# Designing a minibinder against the recombinase XerC

The target is a protein from Rhodobacterales annotated as the recombinase XerC, and the sequence used here may be just one domain of it. The site combines a hydrophobic surface, including F101, L105, L125, I136 and L239, with loops that carry charged residues such as D100, R128 and R200.

Target sequence: MSTQLPRAISPMAEELREKIISDPDMVLDDLDVMRALIAANEKGAGSNVVDLRGLAMERLEERLDRLEDTHRGVIAAAYENLAGTNLIHRAVLQLLEPRDFTGFLTLLSGEIVQSLRVDAVRLMLETRIESQEPAIKQFENVLVTAEPGFIDQYITYGRNIPVRQITLRQVAPATDMVYGEEGEFIRSEALMKLDLGEARLPGLLIFGSEDPHMFRASQGTDLLKFFSDAFERMMRRWLG

The binder has 71 residues and three helices. Helix 1 lies along the hydrophobic surface, and the loop after it meets target residues R128 and A199 to L201. Helices 2 and 3 add contacts at the edges.

Starting binder sequence: SEEEKDEQLRMAVRLIVEEAESEEDIEELKQLMKMVRGKSKKRRRRRKKDDSKKILEALEEFFERIKEKKK

Predicted starting complex, target first:
């Protein structure tokens, strides 16, 4: 079958021919069809022969490259999840290190920022009294006071929606009330509502990041909930 | 001392988060904050030890009263 002189193409064969010409990948990506074509081509004698074996190899290599890229992407995502888990676990262990409350707040504004790789940490406390206490002002870089009810309003943007324990969102611009001048650079935040104990107003632990993708609403919150629950219990113990 | 400064910080934060609702309770909260700050103009050394015990007792009584109101 080295040479095929003009043969009538049946109506069905013509339709198939048009489909192949318009979408040749339907053939090139089909291993069974390509195997049959390669076998038929090799039986041909001494004529101009399309290198179907070379084409098939090229297609297989492309498929292997795509599978390798997908596999590498899955491995990278798994590694990032493990790294995030380790960061949270280490940060929780750090919360246990301080021996007094001053050390605990200093840790929050220092080492915790570095360990969690965030750009700002704030602890907001609702209060019915105006606090100008020197002890509290010493920590104004991490402690923020607000009027009762403000935390829920901040979490919901004043809308009538459920108040969640953990809220992840993008912000632009972030509020000066929370971050001061750093708010100009904050692009995402994590909000962790705290129950400070019986007969106490709520708190809010706030992480700010200059990366808008650090805290996204679509992310899982299990690790931050664990950190928030640990922090909440430490706060309750400090406050007595 | 460092221990006294830490106790003042802890007590100050404890007081500011207290959920006091009536004007009388809010005013008492403010007075307790002043006591923790030690703003007394005439603090004798002998009286300092007794005042610390009285402050702690007043704080505990106040916190218990507020807790009962929330029940």

All structures and outcomes here are computed predictions, and none comes from an assay. Each step mutates the baseline, meaning the best design so far, and is compared with it.

## Step 1: E19A

E19A is predicted to impair binding severely. In the binder's loop, E19 makes a backbone-to-backbone hydrogen bond with target A199 and rests against A199, R200 and L201. With alanine, the binder can no longer be placed with confidence. Alanine keeps the backbone groups, so the lost side chain probably helped seat the loop. The baseline keeps E19.

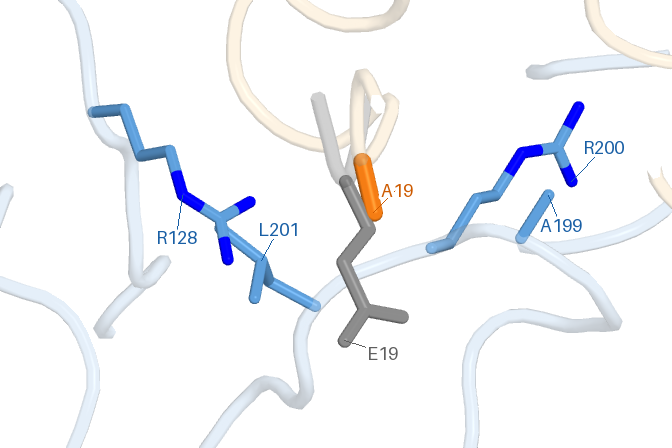
E19A beside target R128, A199, R200 and L201, with the old side chain in gray, the new one in orange and target residues in blue. Only one of the repeated predictions is pictured each time, with dashes for its possible hydrogen bonds; the text goes by what most predictions agree on, which may be fewer bonds.

## Step 2: A58T

With A58T, the design ranks about level with the baseline. Neither residue at this helix 3 position makes lasting contact with the target, which may explain why the added bulk and hydroxyl matter little. Elsewhere, binder R37 stops packing against target E133. The mutation is not kept.

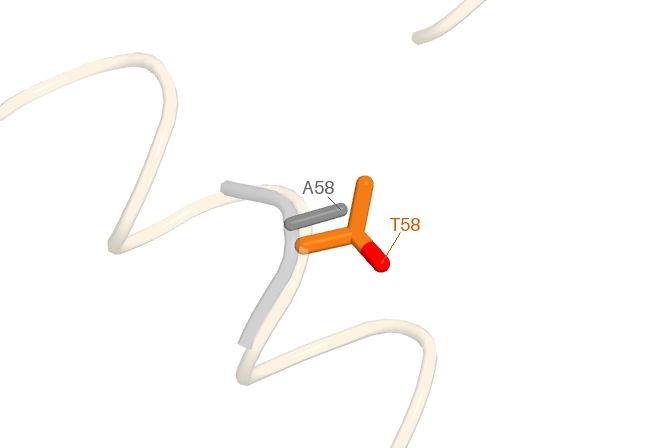
A58T, with no target residue near enough to draw.

## Step 3: E18L

E18L ranks higher and becomes the baseline. This loop position only grazes target A199 and L201, before and after it trades a charge for a hydrophobic side chain. Nearby, binder V13 loses contact with target L239, and binder R14 is no longer close to target R200. Separating two positive charges could help, but the contacts do not clearly explain the gain.

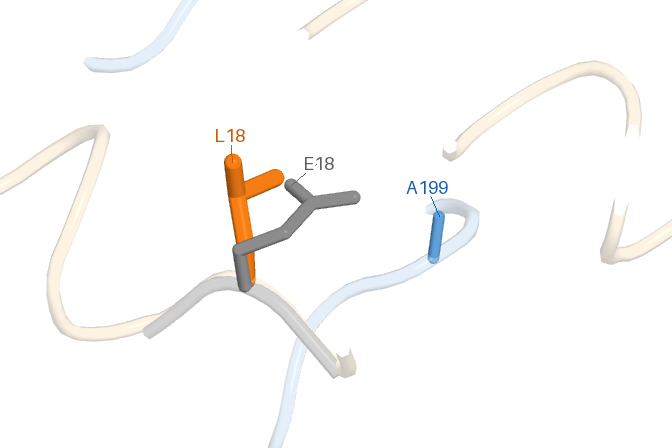
E18L beside target A199.

## Step 4: D6E + R14L + I66L

D6E + R14L + I66L ranks far worse and is discarded. In helix 1, D6 hydrogen-bonds to target T102 and to the backbone of F101 and T102, while R14 bonds to the backbone of target L239. I66, in helix 3, only brushes target A199.

The variant has no reliable bound arrangement. Glutamate may be too long for the D6 bonds, and leucine has no side-chain hydrogen-bond donor, but the loss cannot be assigned to one mutation.

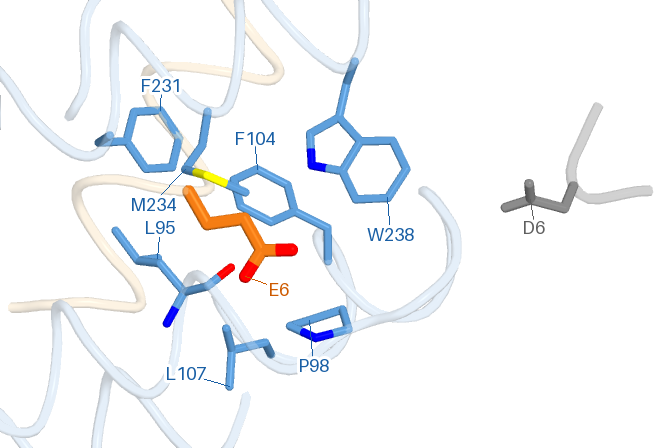
D6E, with the variant overlaid on the earlier design's pose and target L95, P98, F104, L107, F231, M234 and W238 drawn.

## Step 5: R45D

Predicted binding is essentially unchanged by R45D. This helix 3 position engages the target as neither arginine nor aspartate, which is consistent with it tolerating a charge reversal. The baseline stands.

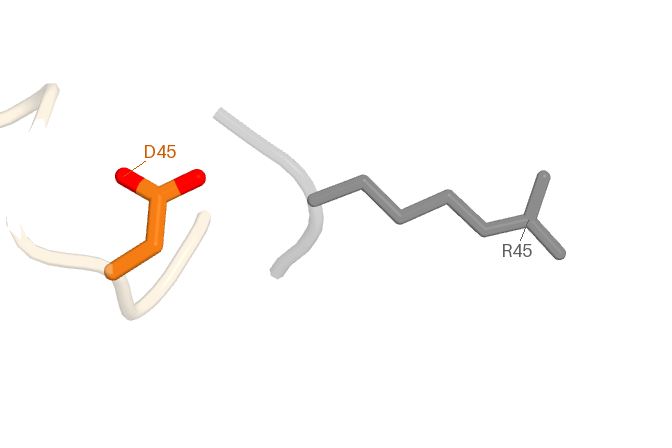
R45D, with the old binder overlaid on the new pose and no target residue within drawing range.

## Step 6: D6A + R14M + L18D

D6A + R14M + L18D is predicted to impair binding greatly, and is dropped. Alanine removes the carboxylate that binder D6 offers to target F101 and T102. Methionine removes the polar tip of R14, which sits by target L239, and aspartate returns a negative charge to the loop near target A199 and L201.

Again, the binding arrangement becomes uncertain. Steps 4 and 6 both replace D6 and R14, suggesting that at least one matters, though neither is tested alone.

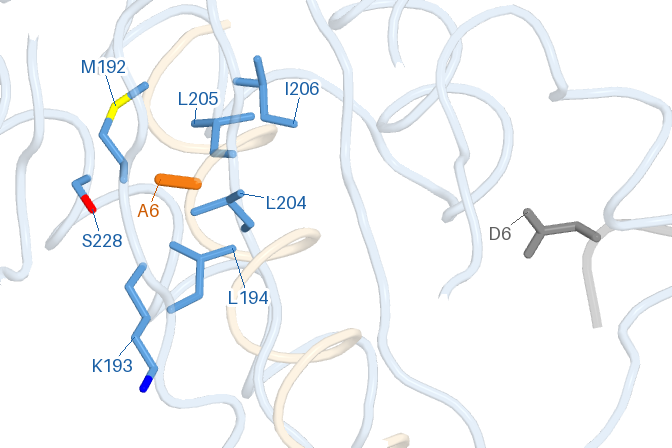
D6A, with the variant overlaid on the earlier design's pose and target M192, K193, L194, L204, L205, I206 and S228 drawn.

## Step 7: I16V + K30S + K67R

The ranking holds roughly steady with I16V + K30S + K67R. In helix 1, V16 keeps the backbone hydrogen bond to target T127 and the contact with I136, but lies against L125 and T127 in place of I129. In helix 2, the short S30 gives up the lysine's contact with target I129. In helix 3, R67 settles against target E198, which K67 only skimmed.

Binder V13 and R14 also return to the vicinity of target L239 and R200, respectively. Small gains and losses may cancel, and none of the mutations is kept.

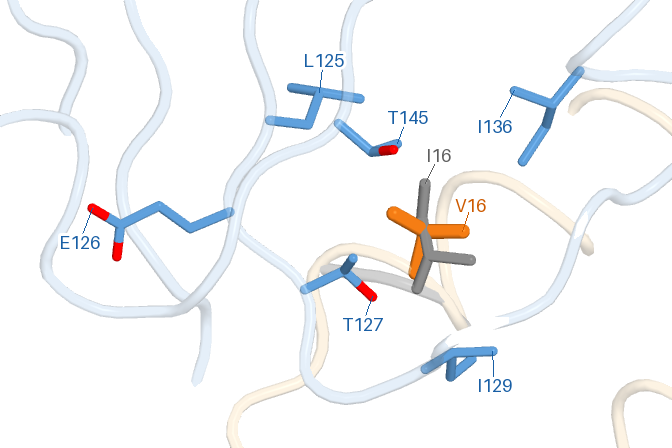
I16V among target L125, E126, T127, I129, I136 and T145.

## Step 8: R10Y + L29F + I66V

R10Y + L29F + I66V ranks much lower, leaving the baseline in place. Like R10, binder Y10 lies against target F101 and W238 and hydrogen-bonds to the W238 backbone. F29, in helix 2, still meets target I129, and V66 remains marginal at A199.

Binder D6 loses its packing against target F101, as does I16 against I129, while other contacts appear, including binder V17 with target L239. The rigid aromatic rings may fit less well, but the contacts do not account for so large a drop.

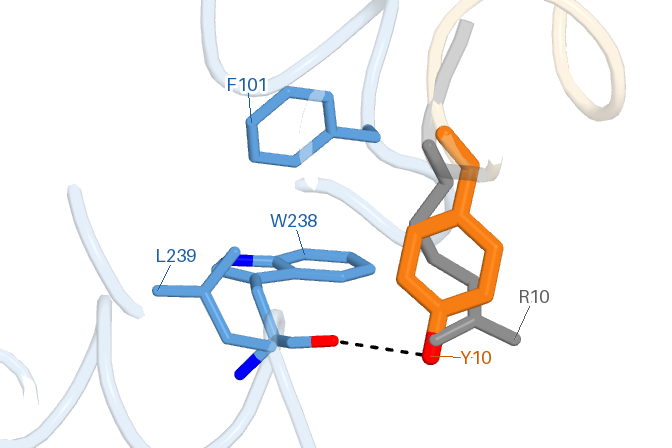
R10Y next to target F101, W238 and L239.

## Step 9: R65K

R65K makes no appreciable difference to the ranking. It preserves the positive charge at a helix 3 position that stays clear of the target. Binder V13 regains contact with target L239 without evident benefit, and R65 is retained.

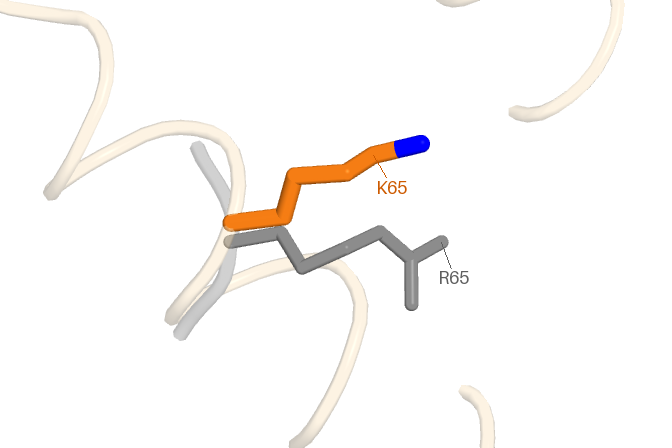
R65K, with no target residue close enough to show.

## Step 10: K67I

K67I leaves predicted binding about where it was. Binder K67 lightly touches target E198 and A199, whereas isoleucine rests against E198. Binder F63 also reaches target R200, and V13 reaches L239. Together with step 7, this suggests that position 67 is permissive and needs no positive charge. The baseline is unchanged.

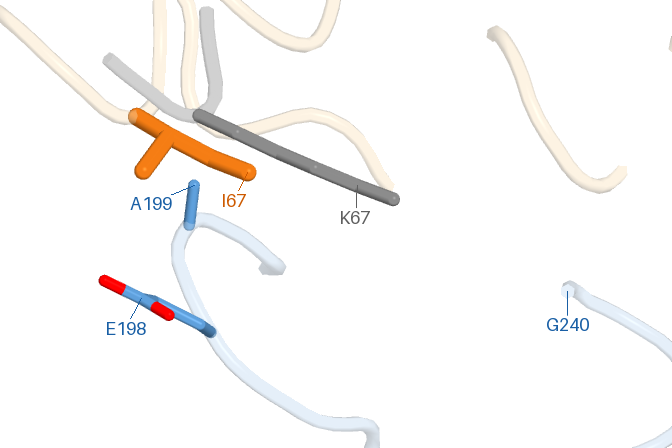
K67I near target E198, A199 and G240.

## Step 11: E19H

The E19H design ranks alongside the baseline and does not replace it. Histidine preserves the loop's backbone bond with target A199 and its contacts with R200 and L201, and adds a hydrogen bond to R128. Unlike the alanine of step 1, it is tolerated, so a polar side chain extending beyond a methyl group may be enough here, even without a negative charge.

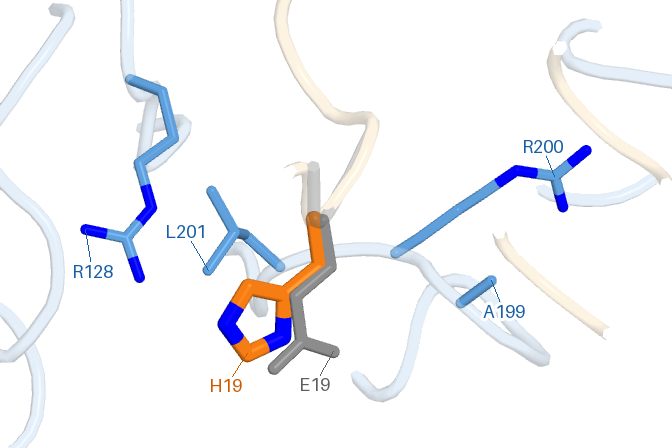
E19H with target R128, A199, R200 and L201.

## Step 12: V13F + E19D + A58T

V13F + E19D + A58T is predicted to improve binding, and all three mutations enter the baseline. In helix 1, V13 contacts target F101, whereas the larger phenylalanine also reaches L105, L125 and L143. It appears to fill hydrophobic space that valine left open. D19 keeps the loop's contacts with target A199 to L201 and adds a salt bridge to R128. T58 remains outside the interface.

The gain comes despite binder L9, A12 and K30 losing their packing against target L105, I136 and I129, respectively, and R14 again lying near target R200. Since A58T was neutral in step 2, F13 and D19 are the likelier contributors, but their effects cannot be separated.

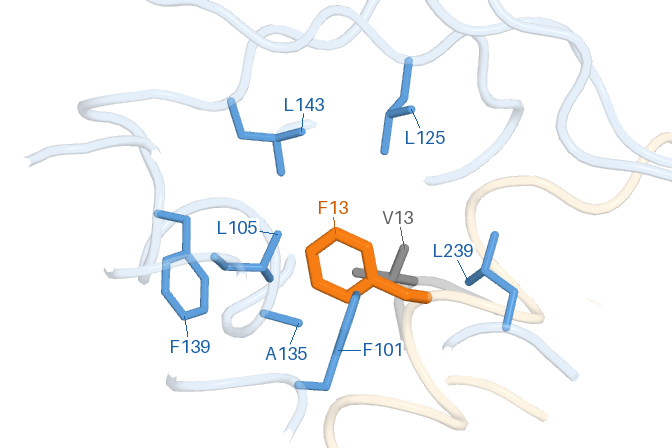
V13F surrounded by target F101, L105, L125, A135, F139, L143 and L239.

## Step 13: R65K

On the new baseline, R65K again ranks about the same. Neither side chain forms a persistent contact with the target, in keeping with step 9, and the mutation is not adopted.

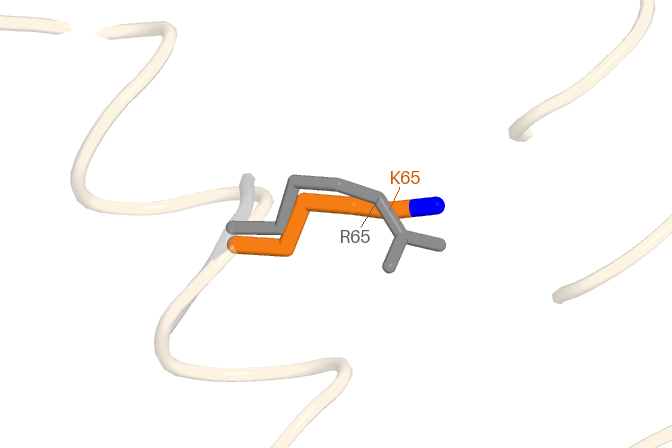
R65K, with no target residue nearby to draw.

## Step 14: A12L + V17L + D19A

A12L + V17L + D19A ranks worse and is set aside. Binder A12 only grazes target A135, while leucine reaches E133, an acidic partner with little to offer a hydrophobic side chain. L17 keeps the contacts with target L125 and L196 and the backbone bond with L201, but exchanges R200 for L239.

A19 holds the backbone bond with target A199 but cannot form the R128 salt bridge, and binder R37 loses touch with target P134. The missing salt bridge is a plausible cause, although either leucine could contribute.

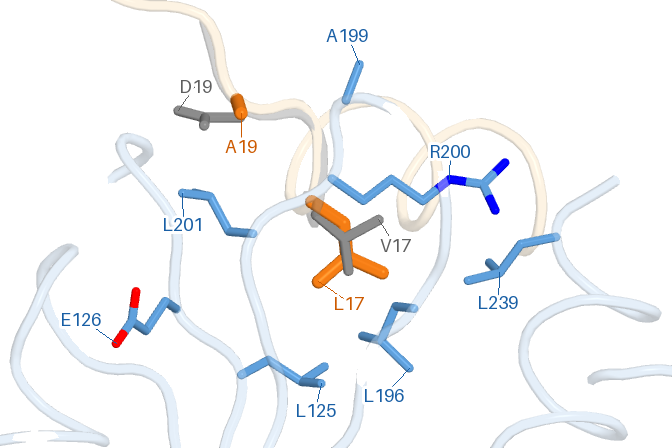
V17L and D19A with target L125, E126, L196, A199, R200, L201 and L239.

## Step 15: R14A + V17T + I66R

Predicted binding is strongly impaired by R14A + V17T + I66R, so the baseline stays. A14 removes a positive charge near target R200 and bonds to it through the binder backbone, but loses the hydrogen bond to target L239. T17 also bonds to R200, while bringing a hydroxyl next to the hydrophobic L125 and L196. R66 lies against target A199.

Other contacts appear too, including binder F13 with target I136, so more contacts need not mean a better design. The lost L239 bond or a partly buried hydroxyl may outweigh them.

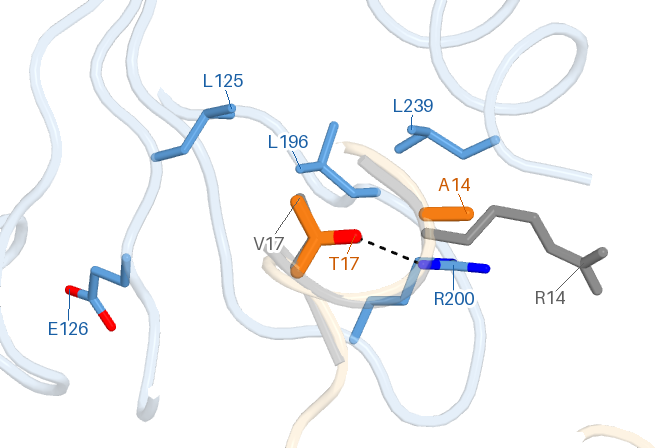
V17T and R14A with target L125, E126, L196, R200 and L239.

## Step 16: D19A + E61K + K69E

D19A + E61K + K69E ranks far below the baseline and is not carried forward. The binder sits differently on the target, and position 19 loses the R128 salt bridge, the A199 backbone bond and its contacts with R200 and L201. The two charge reversals in helix 3 are off the interface before and after. Given step 1, alanine at 19 is the main suspect, though it is not isolated here.

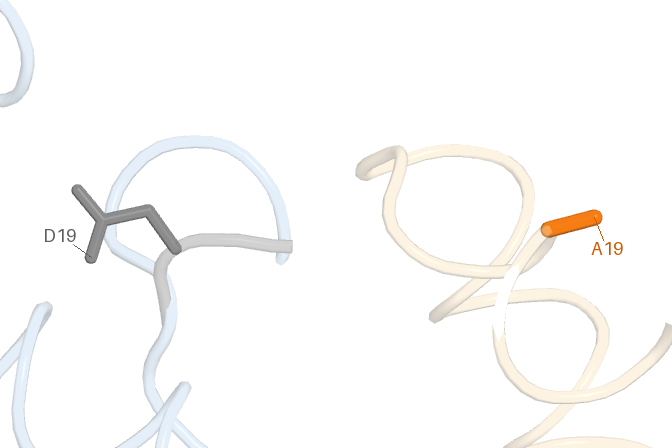
D19A, with the old binder overlaid on the new pose and no target residue close enough to draw.

## Step 17: K69E

Alone, K69E has little effect on predicted binding and is not kept. Binder position 69 still has no stable target partner, although F13 picks up a contact with target A135. This points to D19A, E61K or the combination of mutations as the source of the drop in step 16.

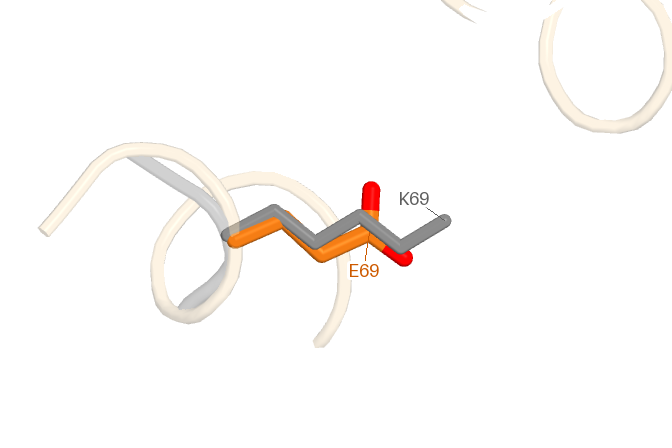
K69E, with no target residue in range to draw.

## The final design

The best design comes from step 12 and carries V13F + E18L + E19D + A58T. It ranks far better than the start, and its interface is predicted with confidence.

Final binder sequence: SEEEKDEQLRMAFRLIVLDAESEEDIEELKQLMKMVRGKSKKRRRRRKKDDSKKILETLEEFFERIKEKKK

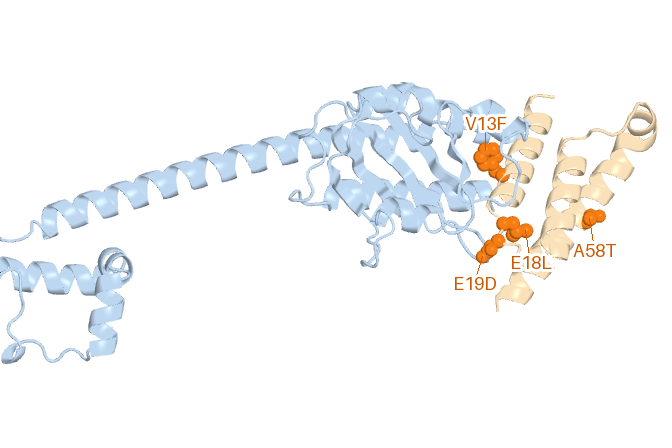
The final complex, with the target in pale blue, the binder in pale orange and side chains that differ from the start as orange spheres.

## What this target wants from a binder

The predictions favor a hydrophobic face on helix 1. Binder F13 reaches target F101, L105, L125 and L143, flanked by L9, I16 and V17. A large aromatic appears to suit position 13, whereas both designs that replace V17 rank lower, each with other mutations present.

Polar residues secure the edges of that face: binder D6 bonds to target F101 and T102, R10 to the W238 backbone, and R14 to the L239 backbone. Every design that replaces one of these ranks far worse, always in combination, so retaining them is the cautious choice.

In the binder's loop, the predictions favor leucine over glutamate at 18 and a polar side chain at 19. Aspartate there pairs with target R128, and glutamate and histidine are also tolerated. Alanine is the residue to avoid, since every design with A19 ranks lower.

Helix 2 supplies supporting contacts, with L29 and M33 against target I129, and salt bridges from K30 and R37 to target E130 and E133. In helix 3, the single mutations at 45, 58, 65, 67 and 69 leave predicted binding about the same, so helix 1 and its loop look like the more promising places to work.